# Side-chain substitutions in a nanobody against a bacterial glyoxalase-domain protein

The site on this bacterial glyoxalase/fosfomycin resistance/dioxygenase domain-containing protein posed a mixed chemical problem. Its strands placed acidic side chains, which are costly to strip of water, beside nonpolar ones, while a helix and loops added further charged and polar groups.

Target sequence: MDYDEYRRKYVVDPPPKPRFEFAGVKGLALFYEDYERAVDFYTEVLGDPVYVEGTGTKSWAVGDTWLTLLRGTDGNPRNVEVPLVTATPQEADRLQRAFIAAGGTGQDPFNTLMGVPVRYCAVTDPLGVELLIYCPLPTID

Starting nanobody (VHH) sequence: QLQLVESGGGLVQAGGSMRLSCAASRNFRGIFMGWHRQAPGKQRELVAKILSMFTEYADSVKGRFTISRDNTKNTVYLQMNSLKVEDTAVYYCAAEDAQEKETYWGQGTQVTVSS

The predicted pose of the binder on its target:
């Protein structure tokens, strides 16, 4: 389906009046029991962290927000899917390749309709956290 | 190869609820998982499908049925609420692998809605 059809089907129009003024969502914190392994993986993919606190907290910049890893005590994160939107489909492919090379898993990138046309580059980190790497496309082709 | 086993079907009164489960033999990350149904004398039709955060529903079930997934169990669910007699059908789990251009089907589970 095209974007106009998608909007008519799923997007509330007119939008509800906002109840609050937000400055934005400032990041995501993931608590890993396998903290050192998670840090090694994300450092290999994303490079050096931009924030380090003691021996149990590191953060990376992802656009205007931070991905923060913290030491946890009750397993690794579960039932989480982190969407990572890239500016171009080539960047989505490049990011997925880096995740795979570092030990993540995922199918080869492909174009699909996820409501609208996208470059689909989803991965799972070696500890089970799902990341939806994608880029919107003007058309499926 | 991807094997799918449905469960949870049966007899329910109109207005009632039922949850179907579909266990996959392996991880289905990146595969459209879904439910189709075939009523007596009718063609098989899409009921709902899910890929990542995207869901799609047939117009006839919107607001009554919810598809969900639990990747830790390689399982997809169909929660069916406000059931109607016309929802009576064999429900099939399907896995649509766009890269392999293959669709895998379960053997189906009967849902019967009585008035």
């Amino acid at each position: 389906m095209d974007y106009d059809e998608y909007r008519r089907k799923y997007v509330v129009d007119p939008p509800p009046k906002p109840r609050f003024e937000f400055a934005g969502v400032k990041g995501l914190a993931l608590f890993y029991e396998d903290y050192e392994r998670a840090v090694d993986f994300y450092t290999e993919v994303l490079g050096d962290p931009v924030y380090v606190e003691g021996t149990g907290t590191k953060s990376w910049a992802v656009g205007d927000t931070w991905l923060t890893l913290l030491r946890g005590t009750d397993g690794n994160p579960r039932n989480v899917e982190v969407p990572l939107v890239t500016a171009t489909p080539q960047e989505a492919d490049r990011l997925q390749r880096a995740f795979i090379a570092a030990g993540g898993t995922g199918q080869d990138p492909f174009n699909t309709l996820m409501g609208v046309p996208v470059r689909y580059c989803a991965v799972t980190d070696p500890l089970g956290v799902e990341l939806l790497i994608y880029c919107p496309l003007p058309t499926i082709d | 190869q991807l094997q799918l086993v449905e469960s949870g079907g049966g007899l329910v009164q109109a207005g009632g609820s039922m949850r179907l489960s579909c266990a996959a033999s392996r991880n289905f990350r990146g595969i459209f998982m879904g439910w189709h149904r075939q009523a007596p004398g009718k063609q098989r039709e899409l009921v709902a499908k899910i890929l990542s955060m995207f869901t799609e529903y047939a117009d006839s079930v919107k607001g009554r049925f919810t598809i969900s997934r639990d990747n830790t169990k390689n399982t997809v669910y169909l929660q069916m609420n406000s059931l109607k007699v016309e929802d009576t059908a064999v429900y099939y789990c399907a896995a649509e692998d766009a890269q392999e251009k293959e669709t895998y089907w379960g053997q189906g589970t009967q849902v019967t809605v009585s008035s």

All structures and binding outcomes were computed, making them plausible estimates rather than measurements. Numbering ran sequentially along each chain, without an antibody scheme. Each mutant was made from the best design so far, and its substitutions were carried forward only where stated.

## E56D+Y57F+A98P+Q99N

The E56D+Y57F+A98P+Q99N mutant was predicted to be a better binder than the starting design. In CDR2, the shorter D56 turned glancing contacts into a salt bridge with target K9 and a hydrogen bond to Y10, and the F57 backbone bonded to both helix residues. In CDR3, P98 took over packing against target F110, while N99 kept a bond to the target D108 backbone. All four substitutions were carried forward, their separate contributions unresolved.

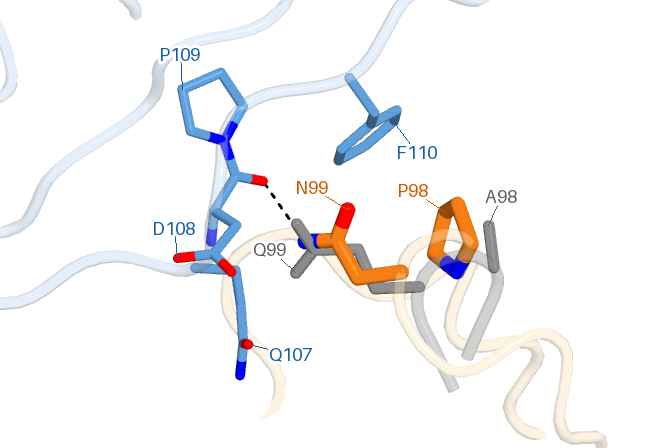
Q99N and A98P are shown with target Q107, D108 and F110 (old side chains gray, new orange, target blue). Throughout, dashed lines are the polar contacts of just the one model drawn; the text follows the consensus of the predictions, so the two can differ.

## R29F+F57Y

The binder bearing R29F+F57Y was predicted to stick better than the best design so far. In CDR1, F29 traded salt bridges with target E81 and E130 for added packing against A122, V123 and T124, suggesting that these strands suited a ring. Binder position 57 kept its backbone bonds. Both substitutions were retained.

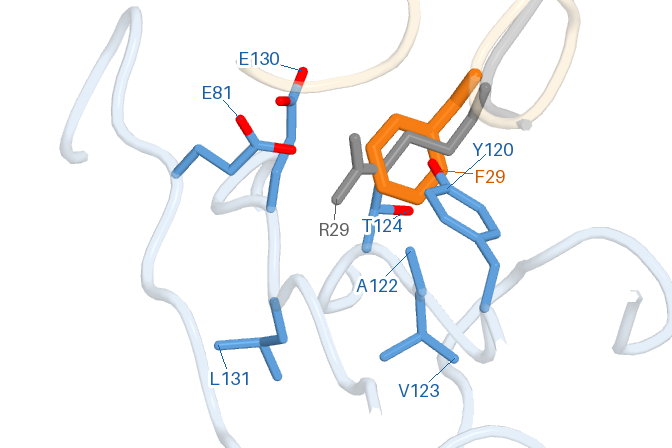
R29F is shown with target E81, A122, V123 and E130.

## F29Y+F32I

For F29Y+F32I, modelled association was strongly favored over the best design so far. Y29 preserved most of the ring packing and hydrogen-bonded to target E81, plausibly satisfying a partly buried carboxylate. Binder position 32 only grazed target T112 before and after, while N99 gained a bond to target Q107. Neither substitution was isolated, and both were carried forward.

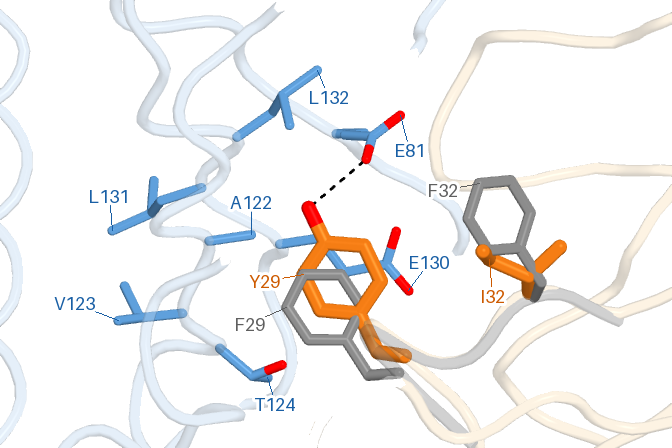
F29Y and F32I are shown with target E81, A122 and E130.

## Y29P+S52G

Y29P+S52G was predicted to be sharply affinity-lowering relative to the best design so far. Proline gave up the tyrosine's packing and bond to target E81, and glycine in CDR2 removed the serine's bonds to target E81 and Y120. Extra packing by binder F54 apparently could not compensate.

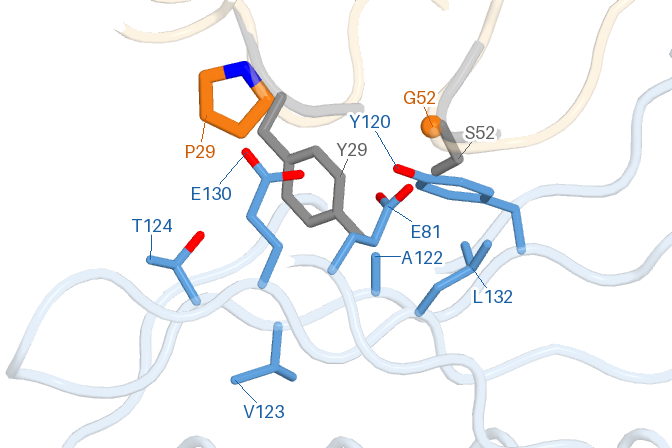
Y29P and S52G are shown with target E81 and Y120.

## Y29R+S52G+D56Y+N99Q

The Y29R+S52G+D56Y+N99Q mutant showed much poorer computed binding than the best design so far. It replaced side chains that had bonded to target E81, Y120, K9 and Q107, but no reliable complex emerged to explain the loss.

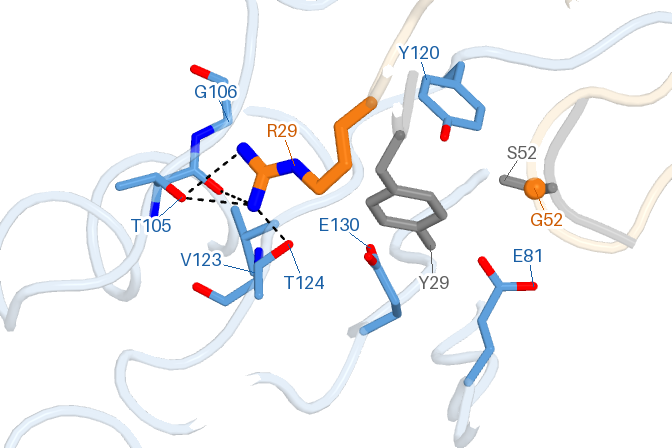
Y29R and S52G are shown with target E81, Y120 and E130.

## L51V+F54V+T55W+Y57F

The L51V+F54V+T55W+Y57F mutant was predicted to be a far worse binder than the best design so far. In CDR2, L51 had rested against target F110, M114 and Y120, and F54 against M114 and G115. Smaller valines may have underfilled this patch, although the mutant's placement was too uncertain to tell.

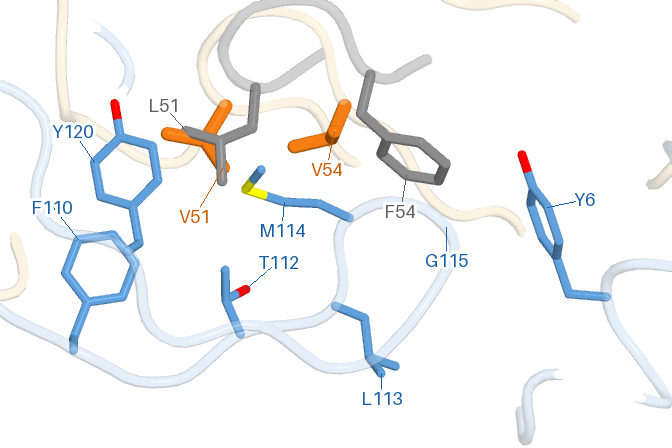
L51V and F54V are shown with target F110, M114 and Y120.

## Y29F+M53F

The binder bearing Y29F+M53F was expected to stick far less well than the best design so far. F29 kept its packing but lacked the hydroxyl that bonded to target E81. In CDR2, F53 retained target L132 but lost E81 and P83, perhaps fitting less readily than flexible methionine.

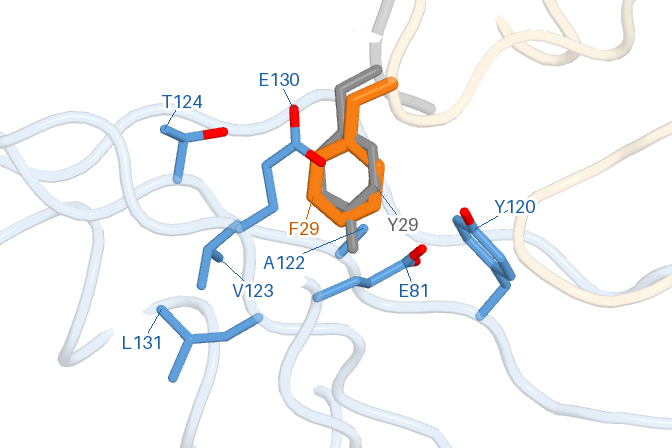
Y29F is shown with target E81, A122 and E130.

## G30M+L51F

For G30M+L51F, computed association was strongly disfavored relative to the best design so far. Binder G30 had lightly brushed target F110 and Y120, where L51 also sat. Enlarging both may have crowded the site, but no dependable pose was available to confirm this.

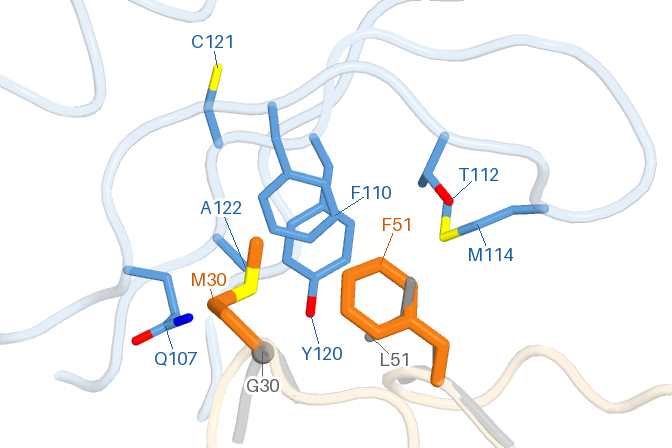
L51F and G30M, laid onto the earlier design's pose, are shown with target F110, M114 and Y120.

## Y29F+D56E

Y29F+D56E was predicted to lower affinity greatly from the best design so far. The ring stayed packed but lost its bond to target E81. E56 kept the negative charge yet lost the bonds to target K9 and Y10, suggesting that side-chain length mattered at this helix.

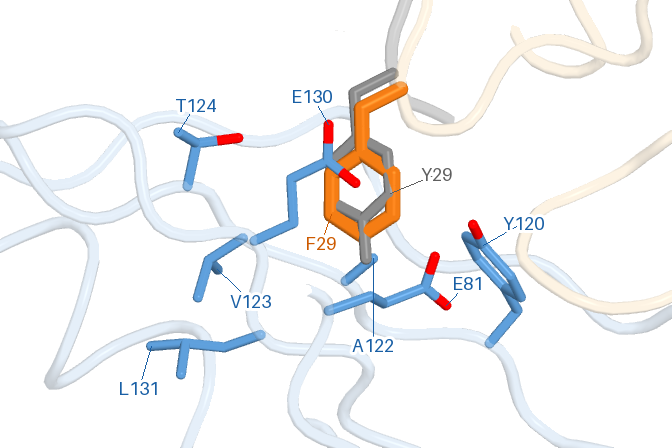
Y29F is shown with target E81, E130 and L131.

## Y29N+L51V

The Y29N+L51V mutant was modelled as a much worse binder than the best design so far. N29 hydrogen-bonded to target Y120 and T124 but left E81, A122 and V123, while V51 no longer reached target F110. The new polar contacts apparently did not repay those losses.

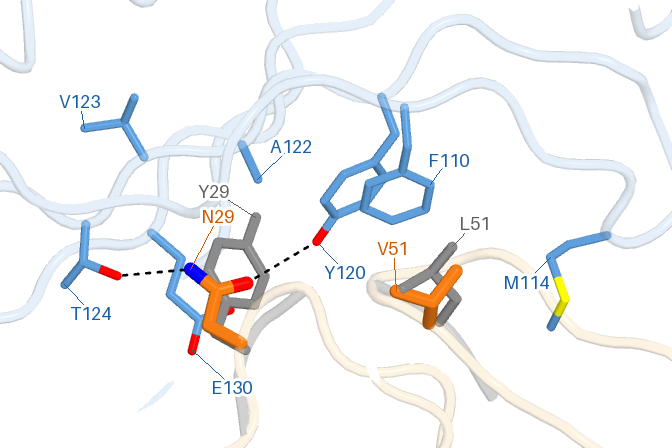
Y29N and L51V are shown with target F110, Y120 and T124.

## Y29F+D97E

The binder bearing Y29F+D97E was predicted to hold the target much more weakly than the best design so far. F29 again lacked the bond to target E81, and the longer E97 in CDR3 lost one to target Q107. Binder D56 also lost its salt bridge with target K9.

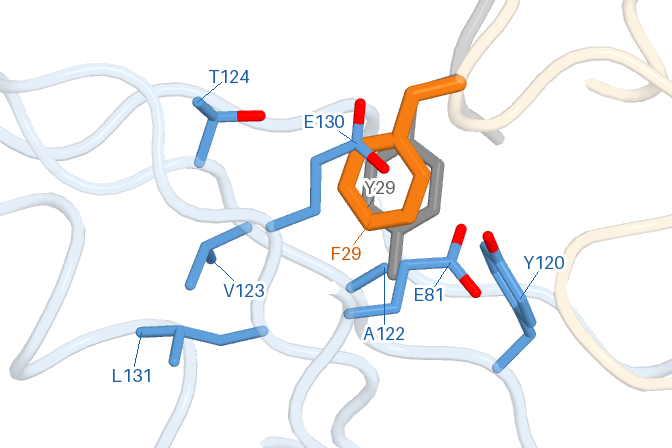
Y29F is shown with target E81, V123 and E130.

## G30Q+D56Y

For G30Q+D56Y, predicted association was heavily disfavored relative to the best design so far. Q30 added hydrogen bonds to the target backbone at T105, Q107 and A122. However, neutral Y56 gave up the bonds to target K9 and Y10, and other helix contacts loosened, possibly outweighing that gain.

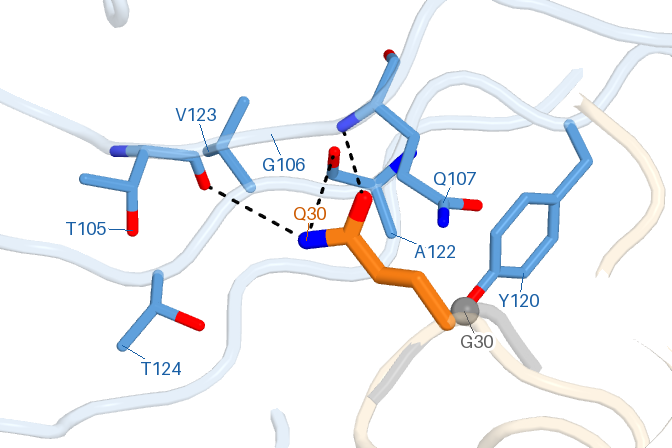
G30Q is shown with target T105, Q107 and A122.

## S52G+M53F+D56Y+N99Q

S52G+M53F+D56Y+N99Q was computed to be strongly affinity-lowering against the best design so far. F53 still packed on target P83 and L132, but the other substitutions removed bonds from binder position 52 to E81 and Y120, from 56 to K9 and Y10, and from 99 to Q107. Keeping binder Y29 was evidently insufficient.

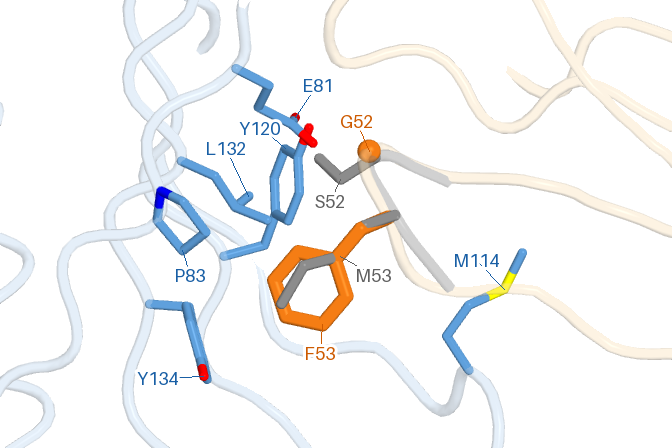
M53F and S52G are shown with target E81, P83 and L132.

## Y29R+I32Y

The Y29R+I32Y mutant showed far poorer predicted binding than the best design so far. R29 restored salt bridges with target E81 and E130, and Y32 bonded to target T112. Packing against target A122 and V123 disappeared, however, as did the contacts of binder N99 with Q107.

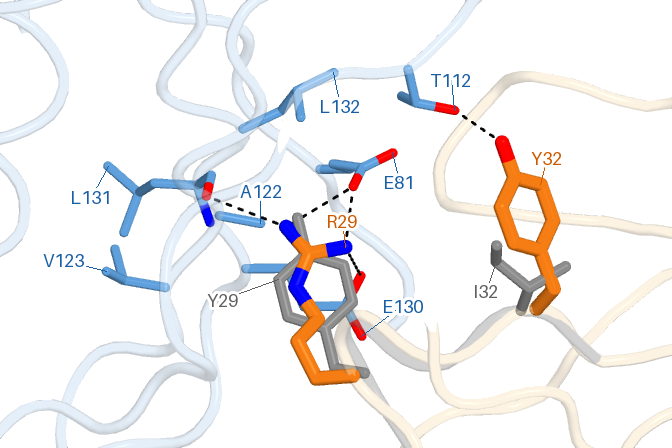
Y29R and I32Y are shown with target E81, T112 and E130.

## Y29R+N99R

The Y29R+N99R mutant was predicted to be a far worse binder than the best design so far. R29 formed salt bridges with target E81 and E130, and R99 with D108, but CDR3 lost its bonds to target Q107. The charge pairs may not have repaid the cost of desolvating them.

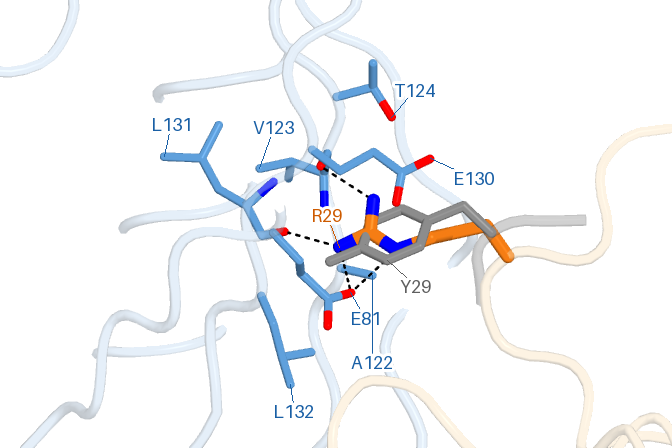
Y29R is shown with target E81, T124 and E130.

## D97E+N99Q

The binder bearing D97E+N99Q was expected to stick less well than the best design so far. Each substitution added a methylene to an otherwise unchanged side chain, and both positions lost their hydrogen bonds to target Q107. This suggested that the target loop suited the shorter pair.

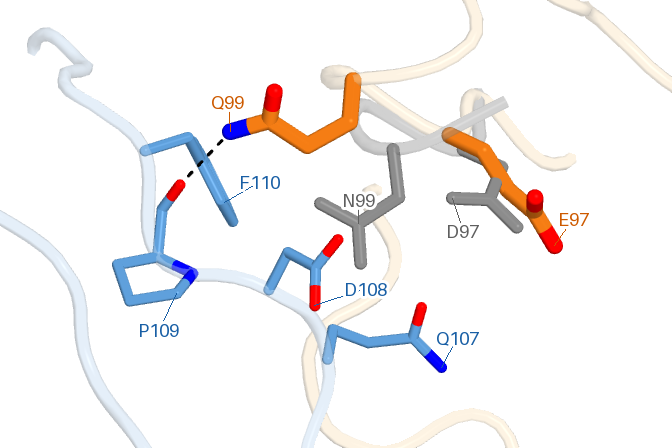
N99Q and D97E are shown with target Q107, D108 and P109.

## Y29I+F54N

For Y29I+F54N, modelled association was strongly disfavored relative to the best design so far. I29 kept much of the strand packing but lost target E81. N54 bonded to target Y6 and the L113 backbone while leaving G115, and presumably offered less nonpolar cover than phenylalanine.

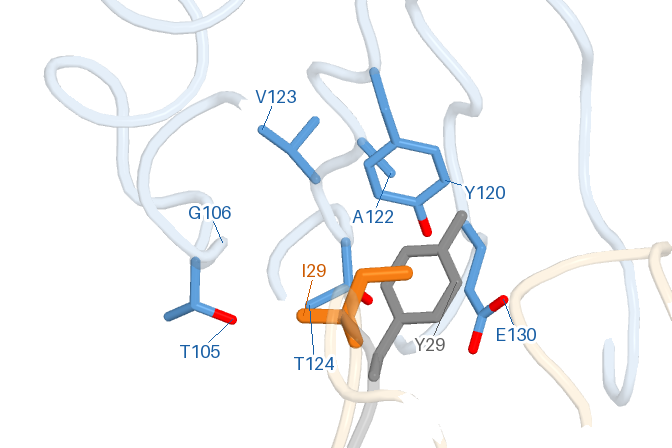
Y29I is shown with target A122, V123 and E130.

## Y29F+M53F+N99Q+E100T

Y29F+M53F+N99Q+E100T was predicted to lower affinity greatly from the best design so far. Binder positions 29 and 53 lost their hydrogen bonds to target E81, and CDR3 lost those to Q107. Binder position 100 made no lasting contact in either form, leaving its role unexplained.

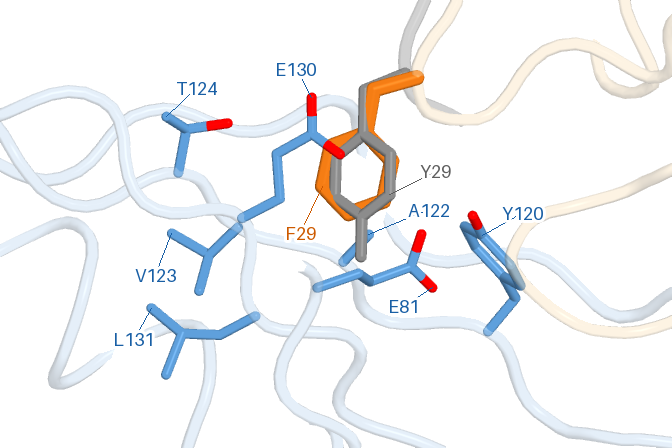
Y29F is shown with target E81, A122 and L131.

## R29Y+F32I+E56D+A98P+Q99N

The overall best design arose from the F29Y+F32I mutant and carried these five net substitutions. It was predicted to bind far better than the start, with a confidently modelled interface.

Final sequence: QLQLVESGGGLVQAGGSMRLSCAASRNFYGIIMGWHRQAPGKQRELVAKILSMFTDYADSVKGRFTISRDNTKNTVYLQMNSLKVEDTAVYYCAAEDPNEKETYWGQGTQVTVSS

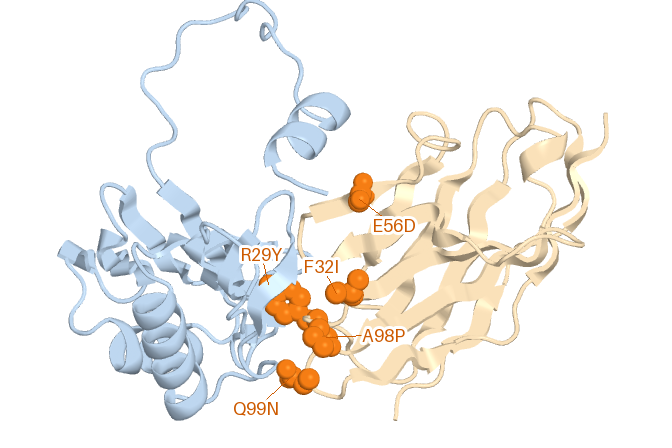
The final complex is shown with the target pale blue, the binder pale orange and side chains differing from the start as orange spheres.

Because substitutions always came in groups, preferences at single positions remained inferences. The predictions favored tyrosine at binder position 29, with its ring against target A122, V123 and E130 and its hydroxyl bonded to E81. It arrived with I32, whose contribution the contacts did not explain. In CDR2, they favored a small hydroxyl at 52 for target E81 and Y120, with nonpolar L51, M53 and F54 covering target F110, P83, L132 and M114.

Elsewhere, the predictions favored short side chains: D56 for target K9 and Y10, D97 and N99 for target Q107, and P98 against target F110. The unchanged framework also contributed, with R69 pairing with target E81 and E130, and D59 with target K9. The modelled changes to avoid were removing the hydroxyls at binder positions 29 and 52, trading Y29 for arginine, enlarging G30, reshaping the nonpolar CDR2 residues, and lengthening the side chains at 56, 97 or 99.